Side-chain substitutions in an antibody Fv against NusA

The target is the probable transcription termination protein NusA from Halococcus morrhuae.

Target sequence: MRVTLSDTALRHIALFEDVTGASAVDCLVDDDRVCFLVATGEMSDAIGPDGTTVEQVEERLDKRVSLVENADTAELFVANALAPAVVHNVTISENASTVAYAEVDRADTGVAIGRDGETIETARRLAERQFDIDDIELA

Starting Fv, with each chain numbered sequentially: VH: EVQLVQSGAEVKKPGSSVKVSCKASGYTFSRYNIGWVRQAPGQGLEWMGMIEPSLGRTLYAQKFQGRVTITADESTTTAYMELSGLTSDDTAVYYCAREYYGSGFDYWGQGTTVTVSS VL: EIVLTQSPDFQSVTPKEKVTITCRASQQISSYLHWYQQKPDQPPKLLIKYADQSISGVPSRFSGSGSGTDFTLTINGLEAEDAGTYYCQQSYETPYTFGPGTKVDIK

A model of the two together, with the target as the first chain:
């Protein structure tokens, strides 16, 4: 599905690609952070040795940066969006709404939620934009 | 090689309009924005607006809103800038330049001198 | 809109000397600041993008630094061909804006 990118998102993607050499297919821009949806197989380039490349992006944007690796299926996508939490399984339920149920390792529930819910909320926003998933529930 | 070639110099009367063309070559026209920047004699650079050719989306500096119209024709890879209601304050060299979403204007046209006099 | 100021307005410099030009933004613009050189009767030429990134074909004596609100263009070892006017430009938000320019002459 093609998503609509704001002018700000397009400018951030252009800077990201110039710094990292990796491609981004989506970008969520918030007041204090930016999340890039990185093309499949390009996370290593985006992160760089010991995280130094993504740190350069953070410095240039003067915002916290998070990265999510794109995927071809909704199940893998949701698992990637909750990384580094260990996700054992994802089930998509399509009834009145489309909900992804992610079976997260009990030790990683906090990681999957993230600080102030940032990780799970980012995952929900990306999943809605890319796969029309209405919600993600942790099981 | 990337080139932006603009139409020739123009002399205009106050109250009239001018339309400057910018023919692009050497790259995929729809992937880059075309911006328009003017420079009055002895003065600095002033951004007027730009167009994203693939969607026809335009953005204009507020100073020129209502007077400037920027268009693009993908079939001829040509962008146009039309400025109406000309006054002597519009006497300037008008440049087109391309950019990739805020990465800086990496290629510029040669400039088109517009002189507004009665 | 974002106002850029430049300092100095004019600088007359002996060849081989170091030139420093500053650009200050009226608000935070991260690294969305670019530098251009313009010689008489020519269009501007991009020298530095994103505050400090080099451009292919631009001599290595040109470098940029800064982020946020304060930015610097440095010419390490001025050459006669470097005479001209230098502009900063922000792309943090539209409308894009330019600084007023700094003229550099050879002494």
């Amino acid at each position: 599905m093609r998503v609509t990118l704001s002018d700000t998102a397009l400018r951030h993607i252009a800077l990201f690609e110039d710094v990292t050499g990796a491609s981004a297919v989506d970008c969520l821009v918030d007041d204090d952070r930016v999340c890039f949806l990185v093309a499949t197989g390009e996370m290593s380039d985006a992160i760089g040795p010991d995280g130094t490349t993504v740190e350069q992006v953070e410095e240039r944007l003067d915002k916290r940066v998070s990265l999510v690796e794109n995927a071809d299926t909704a199940e893998l996508f949701v698992a990637n969006a909750l990384a580094p939490a260990v996700v054992h399984n994802v089930t998509i339920s399509e009834n009145a709404s489309t909900v992804a149920y992610a079976e997260v390792d009990r030790a990683d529930t906090g990681v999957a939620i993230g600080r102030d819910g940032e990780t799970i909320e980012t995952a929900r926003r990306l999943a809605e934009r890319q796969f029309d998933i209405d919600d993600i529930e942790l099981a | 090689e990337v080139q932006l070639v603009q139409s020739g110099a123009e002399v205009k009367k106050p109250g009239s309009s001018v339309k400057v063309s910018c023919k692009a070559s050497g790259y995929t026209f729809s992937r880059y924005n075309i911006g328009w920047v003017r420079q009055a004699p002895g003065q600095g650079l002033e951004w007027m607006g730009m167009i994203e050719p693939s969607l026809g989306r335009t953005l204009y500096a507020q100073k020129f809103q209502g007077r400037v119209t920027i268009t693009a024709d993908e079939s001829t890879t040509t962008a146009y800038m039309e400025l109406s209601g000309l006054t002597s304050d519009d006497t300037a060299v008008y440049y087109c330049a391309r950019e990739y979403y805020g990465s800086g204007f990496d290629y510029w046209g040669q400039g088109t001198t517009v002189t507004v006099s009665s | 809109e974002i106002v850029l100021t430049q300092s100095p307005d004019f600088q007359s410099v002996t060849p081989k000397e170091k030139v420093t030009i500053t650009c200050r933004a009226s608000q935070q613009i991260s690294s969305y600041l670019h530098w251009y050189q313009q010689k008489p009767d020519q269009p501007p030429k991009l020298l530095i993008k994103y505050a400090d990134q080099s451009i292919s074909g631009v001599p290595s004596r040109f470098s940029g630094s800064g982020s946020g609100t304060d930015f610097t263009l440095t010419i390490n070892g001025l050459e006669a061909e470097d005479a001209g006017t230098y502009y900063c430009q922000q792309s943090y938000e539209t409308p894009y804006t330019f600084g007023p320019g700094t003229k550099v002459d050879i002494k």

The structures here are modeled, and every effect on binding is a prediction, not a measurement.

Q: Heavy-chain L59, in CDR-H2, only grazes target D7. What does L59H do?

A: Predicted binding is greatly improved, and this variant becomes the template, the design on which further substitutions are made. The histidine packs against target D7, while heavy-chain R57 trades its salt bridge with D7 for a hydrogen bond to the backbone of target L5. A polar ring probably suits the aspartate better than a hydrophobic leucine does.

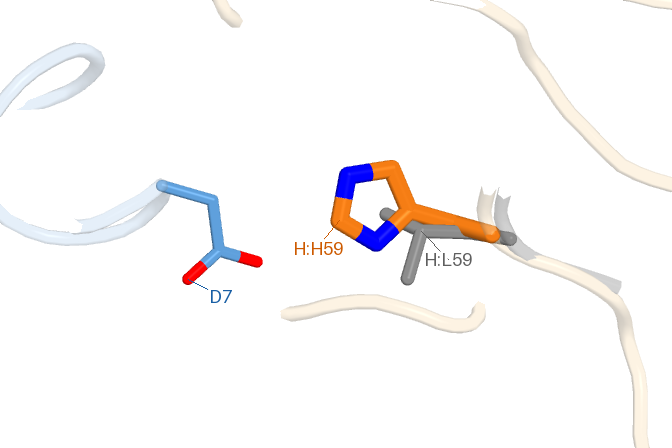
Heavy-chain L59H beside target D7, with the old side chain in gray, the new one in orange and the target in blue. Throughout, dashed lines are the polar contacts of just the one model drawn; the discussion ignores those that don't recur across predictions.

Q: Light-chain S30, in CDR-L1, rests against target L61 and hydrogen-bonds to its backbone. How does S30Q fare?

A: It ranks worse, so the template keeps serine. Glutamine makes the same contacts, while the heavy-chain contacts gained in the previous step revert. A longer, more flexible side chain may cost more to hold in place without offering anything extra.

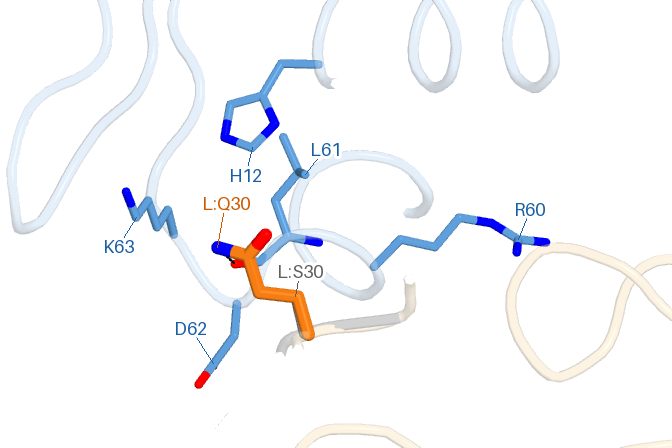
Light-chain S30Q with target H12, R60, L61, D62 and K63.

Q: Light-chain Q53, in CDR-L2, hydrogen-bonds to target D18 and lies against target R60. What follows from Q53R?

A: Predicted binding is essentially unchanged, and the template stays. Arginine forms a salt bridge with target D18 and a hydrogen bond to its backbone, but also brings positive charge close to target R60. Attraction and repulsion may roughly cancel.

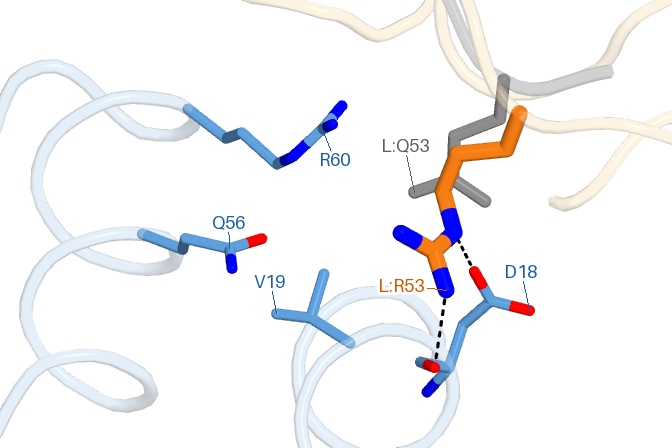
Light-chain Q53R with target D18, V19, Q56 and R60.

Q: What if the same glutamine, between target D18 and R60, becomes lysine through light-chain Q53K?

A: This is predicted to be tolerated, with no clear gain, and is not kept. Lysine also pairs with target D18 while approaching R60, which supports the idea that a positive charge here gives back what it earns.

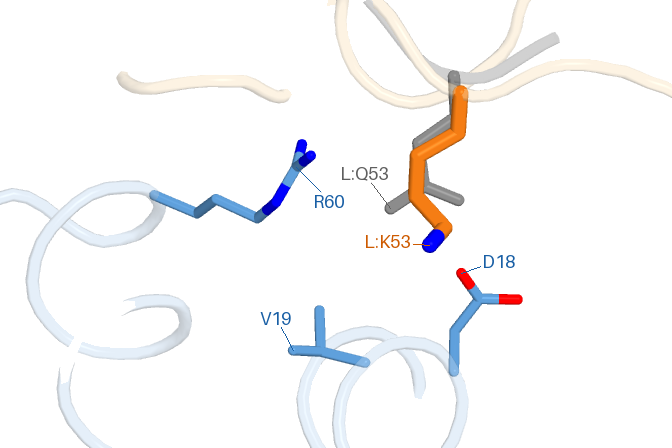
Light-chain Q53K with target D18, V19 and R60.

Q: Heavy-chain E52, in CDR-H2, makes only glancing contact with target D7 and L10. What is the effect of E52H?

A: The variant ranks better and becomes the template. The histidine has no consistent contact with the target, but heavy-chain R57 regains its salt bridge with target D7, and heavy-chain H59 shifts from packing against D7 to hydrogen-bonding with it. The likely benefit is the removal of a negative charge near that aspartate.

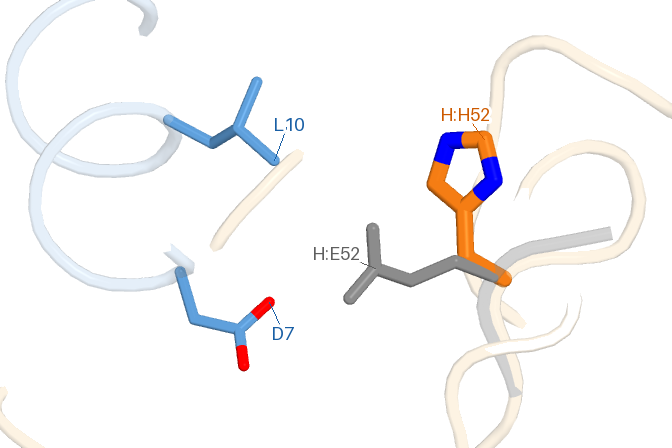
Heavy-chain E52H with target D7 and L10.

Q: Heavy-chain H59 now hydrogen-bonds to target D7. How does H59N compare?

A: The substitution is predicted to impair binding, so histidine stays. Asparagine keeps the hydrogen bond. Elsewhere, heavy-chain Y100 gains a hydrogen bond to target E17, and light-chain Y96 replaces heavy-chain Y101 against target R11. These contacts do not readily explain the decline.

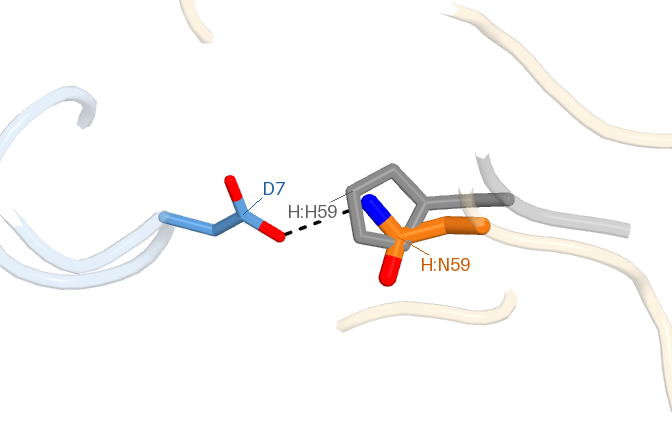
Heavy-chain H59N beside target D7.

Q: Heavy-chain H52 has no lasting target contact, whereas light-chain S31, in CDR-L1, packs against target R60 and hydrogen-bonds to its backbone. What happens with heavy-chain H52S and light-chain S31D together?

A: Predicted binding is sharply reduced, and neither is kept. The complex cannot be modeled reliably, so the new contacts are unknown. Aspartate lacks serine's hydroxyl donor and may sit poorly against the target backbone, but this step cannot assign the loss to either substitution.

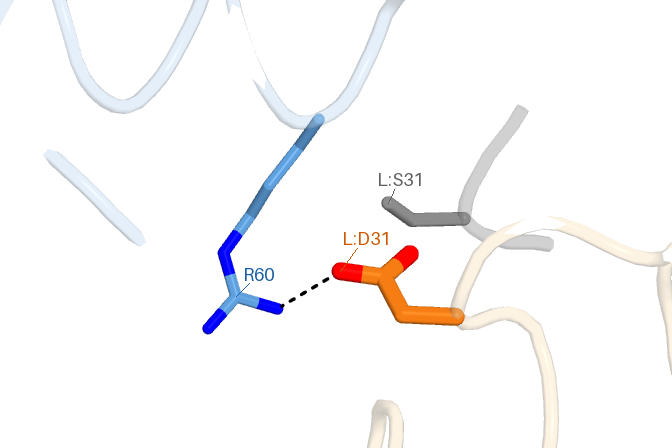
Light-chain S31D beside target R60.

Q: Light-chain Y96, in CDR-L3, just brushes target R11, and heavy-chain H52 still lacks a partner. What comes of combining heavy-chain H52W with light-chain Y96D?

A: The pair ranks about level with the template and is set aside. Tryptophan packs against target D7, L10 and R11, and aspartate forms a salt bridge with R11. However, R11 loses its contacts with heavy-chain Y101 and the backbone of light-chain Y92, and light-chain Q28 loses a hydrogen bond to target D62. The gains and losses plausibly balance.

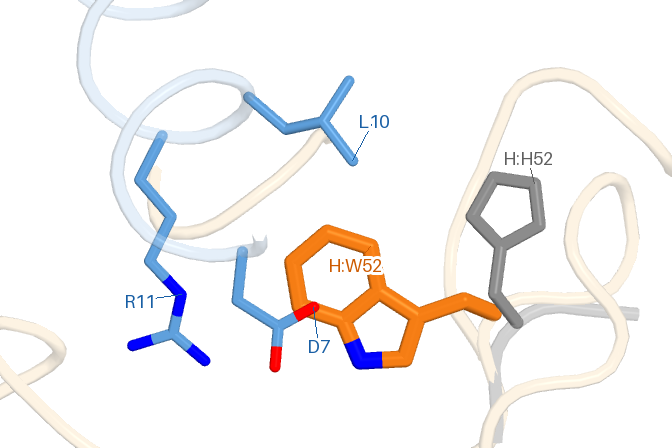
Heavy-chain H52W with target D7, L10 and R11.

Q: Neither M50 nor H52 in heavy-chain CDR-H2 consistently reaches the target. What do M50Y and H52I do together?

A: They are predicted to improve binding, and both enter the template. The tyrosine hydrogen-bonds to target D7 and R11, while the isoleucine only skims D7 and L10. Heavy-chain Y100 also gains a hydrogen bond to target E17. Tyrosine's reach and its hydroxyl, which can both donate and accept, offer a likely explanation, although neither substitution is tested alone.

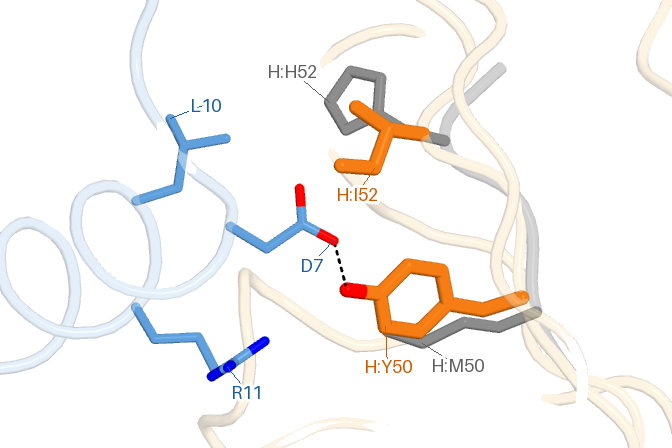
Heavy-chain M50Y and H52I with target D7, L10 and R11.

Q: Light-chain S30 contacts target L61, and the backbone of light-chain S91, in CDR-L3, hydrogen-bonds to target R11. How do S30R and S91Y fare as a pair?

A: They are predicted to be severely damaging, and the template stands. The model gives no trustworthy placement of the Fv from which to read contacts. Replacing small serines with bulky residues may crowd the interface at either site or both.

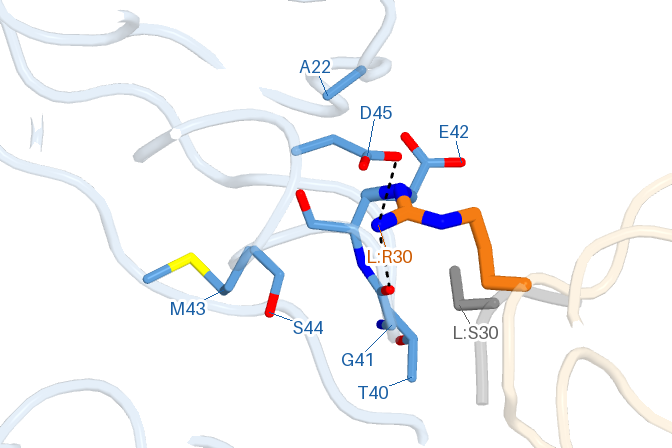
Light-chain S30R, with the template overlaid on the variant's pose, near target A22 and T40 through D45.

Q: In light-chain CDR-L1, Q28 now lightly touches target D62, while S30 packs against target L61 and bonds to its backbone. What is the result of Q28R with S30G?

A: Predicted binding is improved, and the template takes both. Arginine packs against target D62 and forms a salt bridge with it. Glycine gives up the serine's hold on L61, and light-chain S31 and Q53 lose some contact with target R60. The new charge pair may outweigh these losses, or glycine may help the loop settle; their contributions are not separated.

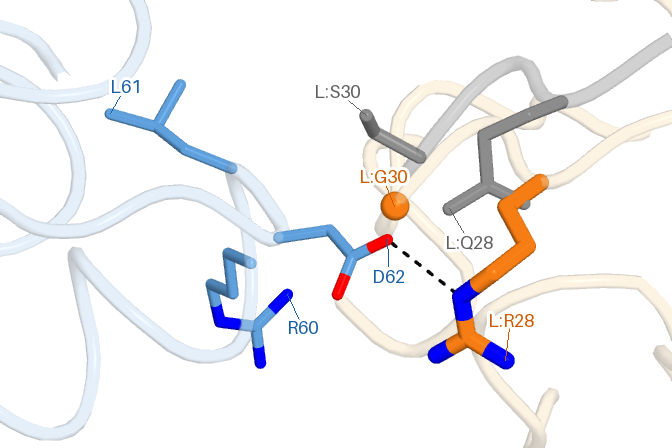
Light-chain Q28R and S30G with target R60, L61 and D62.

Q: Light-chain Y32, in CDR-L1, nestles among target R11, H12, L15 and L61, hydrogen-bonding to H12 and the R11 backbone. Light-chain T94, in CDR-L3, scarcely reaches R11. What do Y32R and T94E do?

A: The variant ranks far worse and is dropped. Its bound arrangement is too uncertain to describe. Losing a well-packed aromatic ring and placing a positive charge near target R11 is a plausible cause, though T94E may contribute.

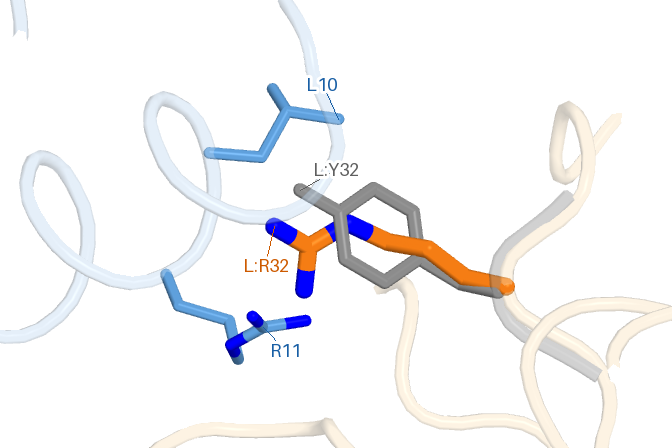
Light-chain Y32R, with the template overlaid on the variant's pose, near target L10 and R11.

Q: In the current template, light-chain Y96 packs against target R11. What does Y96D do on its own?

A: It leaves predicted binding about the same, so tyrosine stays. Both the aspartate and heavy-chain E99 form salt bridges with target R11, but R11 loses its hydrogen bonds to heavy-chain Y50 and the light-chain Y92 backbone. The arginine seems to exchange partners for no net benefit.

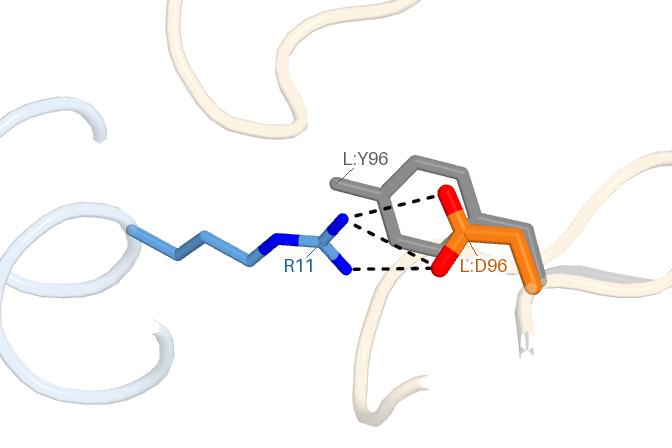
Light-chain Y96D beside target R11.

Q: Heavy-chain I52 skims target D7 and L10. Light-chain Y50, in CDR-L2, lies against target L15 and D18, and its backbone hydrogen-bonds to target R60. What follows from heavy-chain I52N with light-chain Y50E?

A: Predicted binding is reduced, and neither is adopted. Asparagine touches the target as lightly as isoleucine does. Glutamate keeps the backbone bond but loses the ring's packing and puts negative charge near target D18, which also loses its hydrogen bond to light-chain Q53. Repulsion and lost packing are likely reasons, though an effect of I52N cannot be excluded.

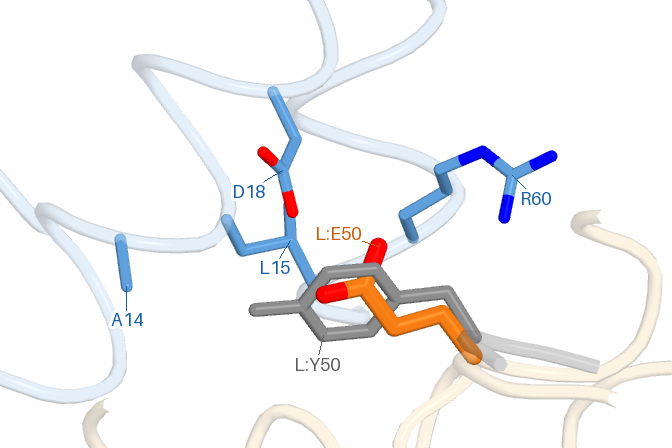
Light-chain Y50E with target A14, L15, D18 and R60.

The best design of the series carries heavy-chain M50Y, E52I and L59H with light-chain Q28R and S30G. It ranks far better than the start, and its interface is modeled with confidence.

Final Fv: VH: EVQLVQSGAEVKKPGSSVKVSCKASGYTFSRYNIGWVRQAPGQGLEWMGYIIPSLGRTHYAQKFQGRVTITADESTTTAYMELSGLTSDDTAVYYCAREYYGSGFDYWGQGTTVTVSS VL: EIVLTQSPDFQSVTPKEKVTITCRASQRIGSYLHWYQQKPDQPPKLLIKYADQSISGVPSRFSGSGSGTDFTLTINGLEAEDAGTYYCQQSYETPYTFGPGTKVDIK

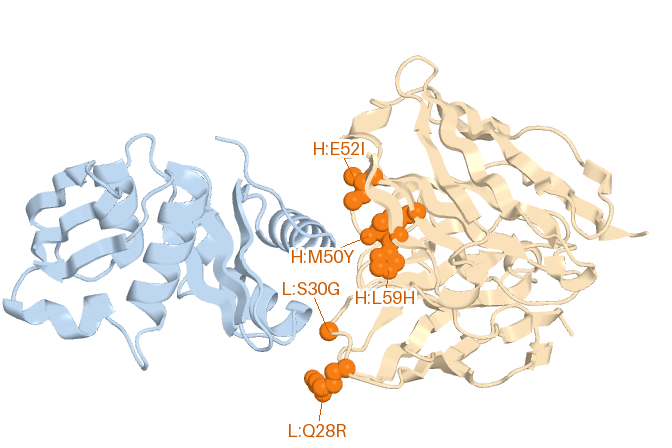
The whole final complex, with the target in pale blue, the Fv in pale orange and the side chains that differ from the start as orange spheres.

Around target D7 and R11, the predictions favor polar partners with enough reach: heavy-chain Y50 hydrogen-bonds to both, and heavy-chain R57 forms a salt bridge with D7. They also favor a non-acidic residue at heavy-chain position 52 and histidine over leucine or asparagine at 59, although that histidine is not among the final design's main contacts. Along the same target helix, aromatic rings supply the packing: heavy-chain Y101 on L10 and Y100 on A14, and light-chain Y96 on R11, Y32 among R11, H12 and L15, and Y50 on L15 and D18. The backbones of light-chain S91 and Y92 also hold target R11.

Elsewhere, the favored design matches charges, pairing light-chain R28, K49 and D52 with target D62, D18 and R60, respectively, and keeps small residues at light-chain positions 30, 31 and 91. The predictions argue against bulk or charge at those small positions and against charged replacements for light-chain Y32 or Y50, though most of that evidence comes from paired substitutions. An added salt bridge brings no clear predicted gain when it sits beside a like charge or displaces existing hydrogen bonds, as at light-chain positions 53 and 96.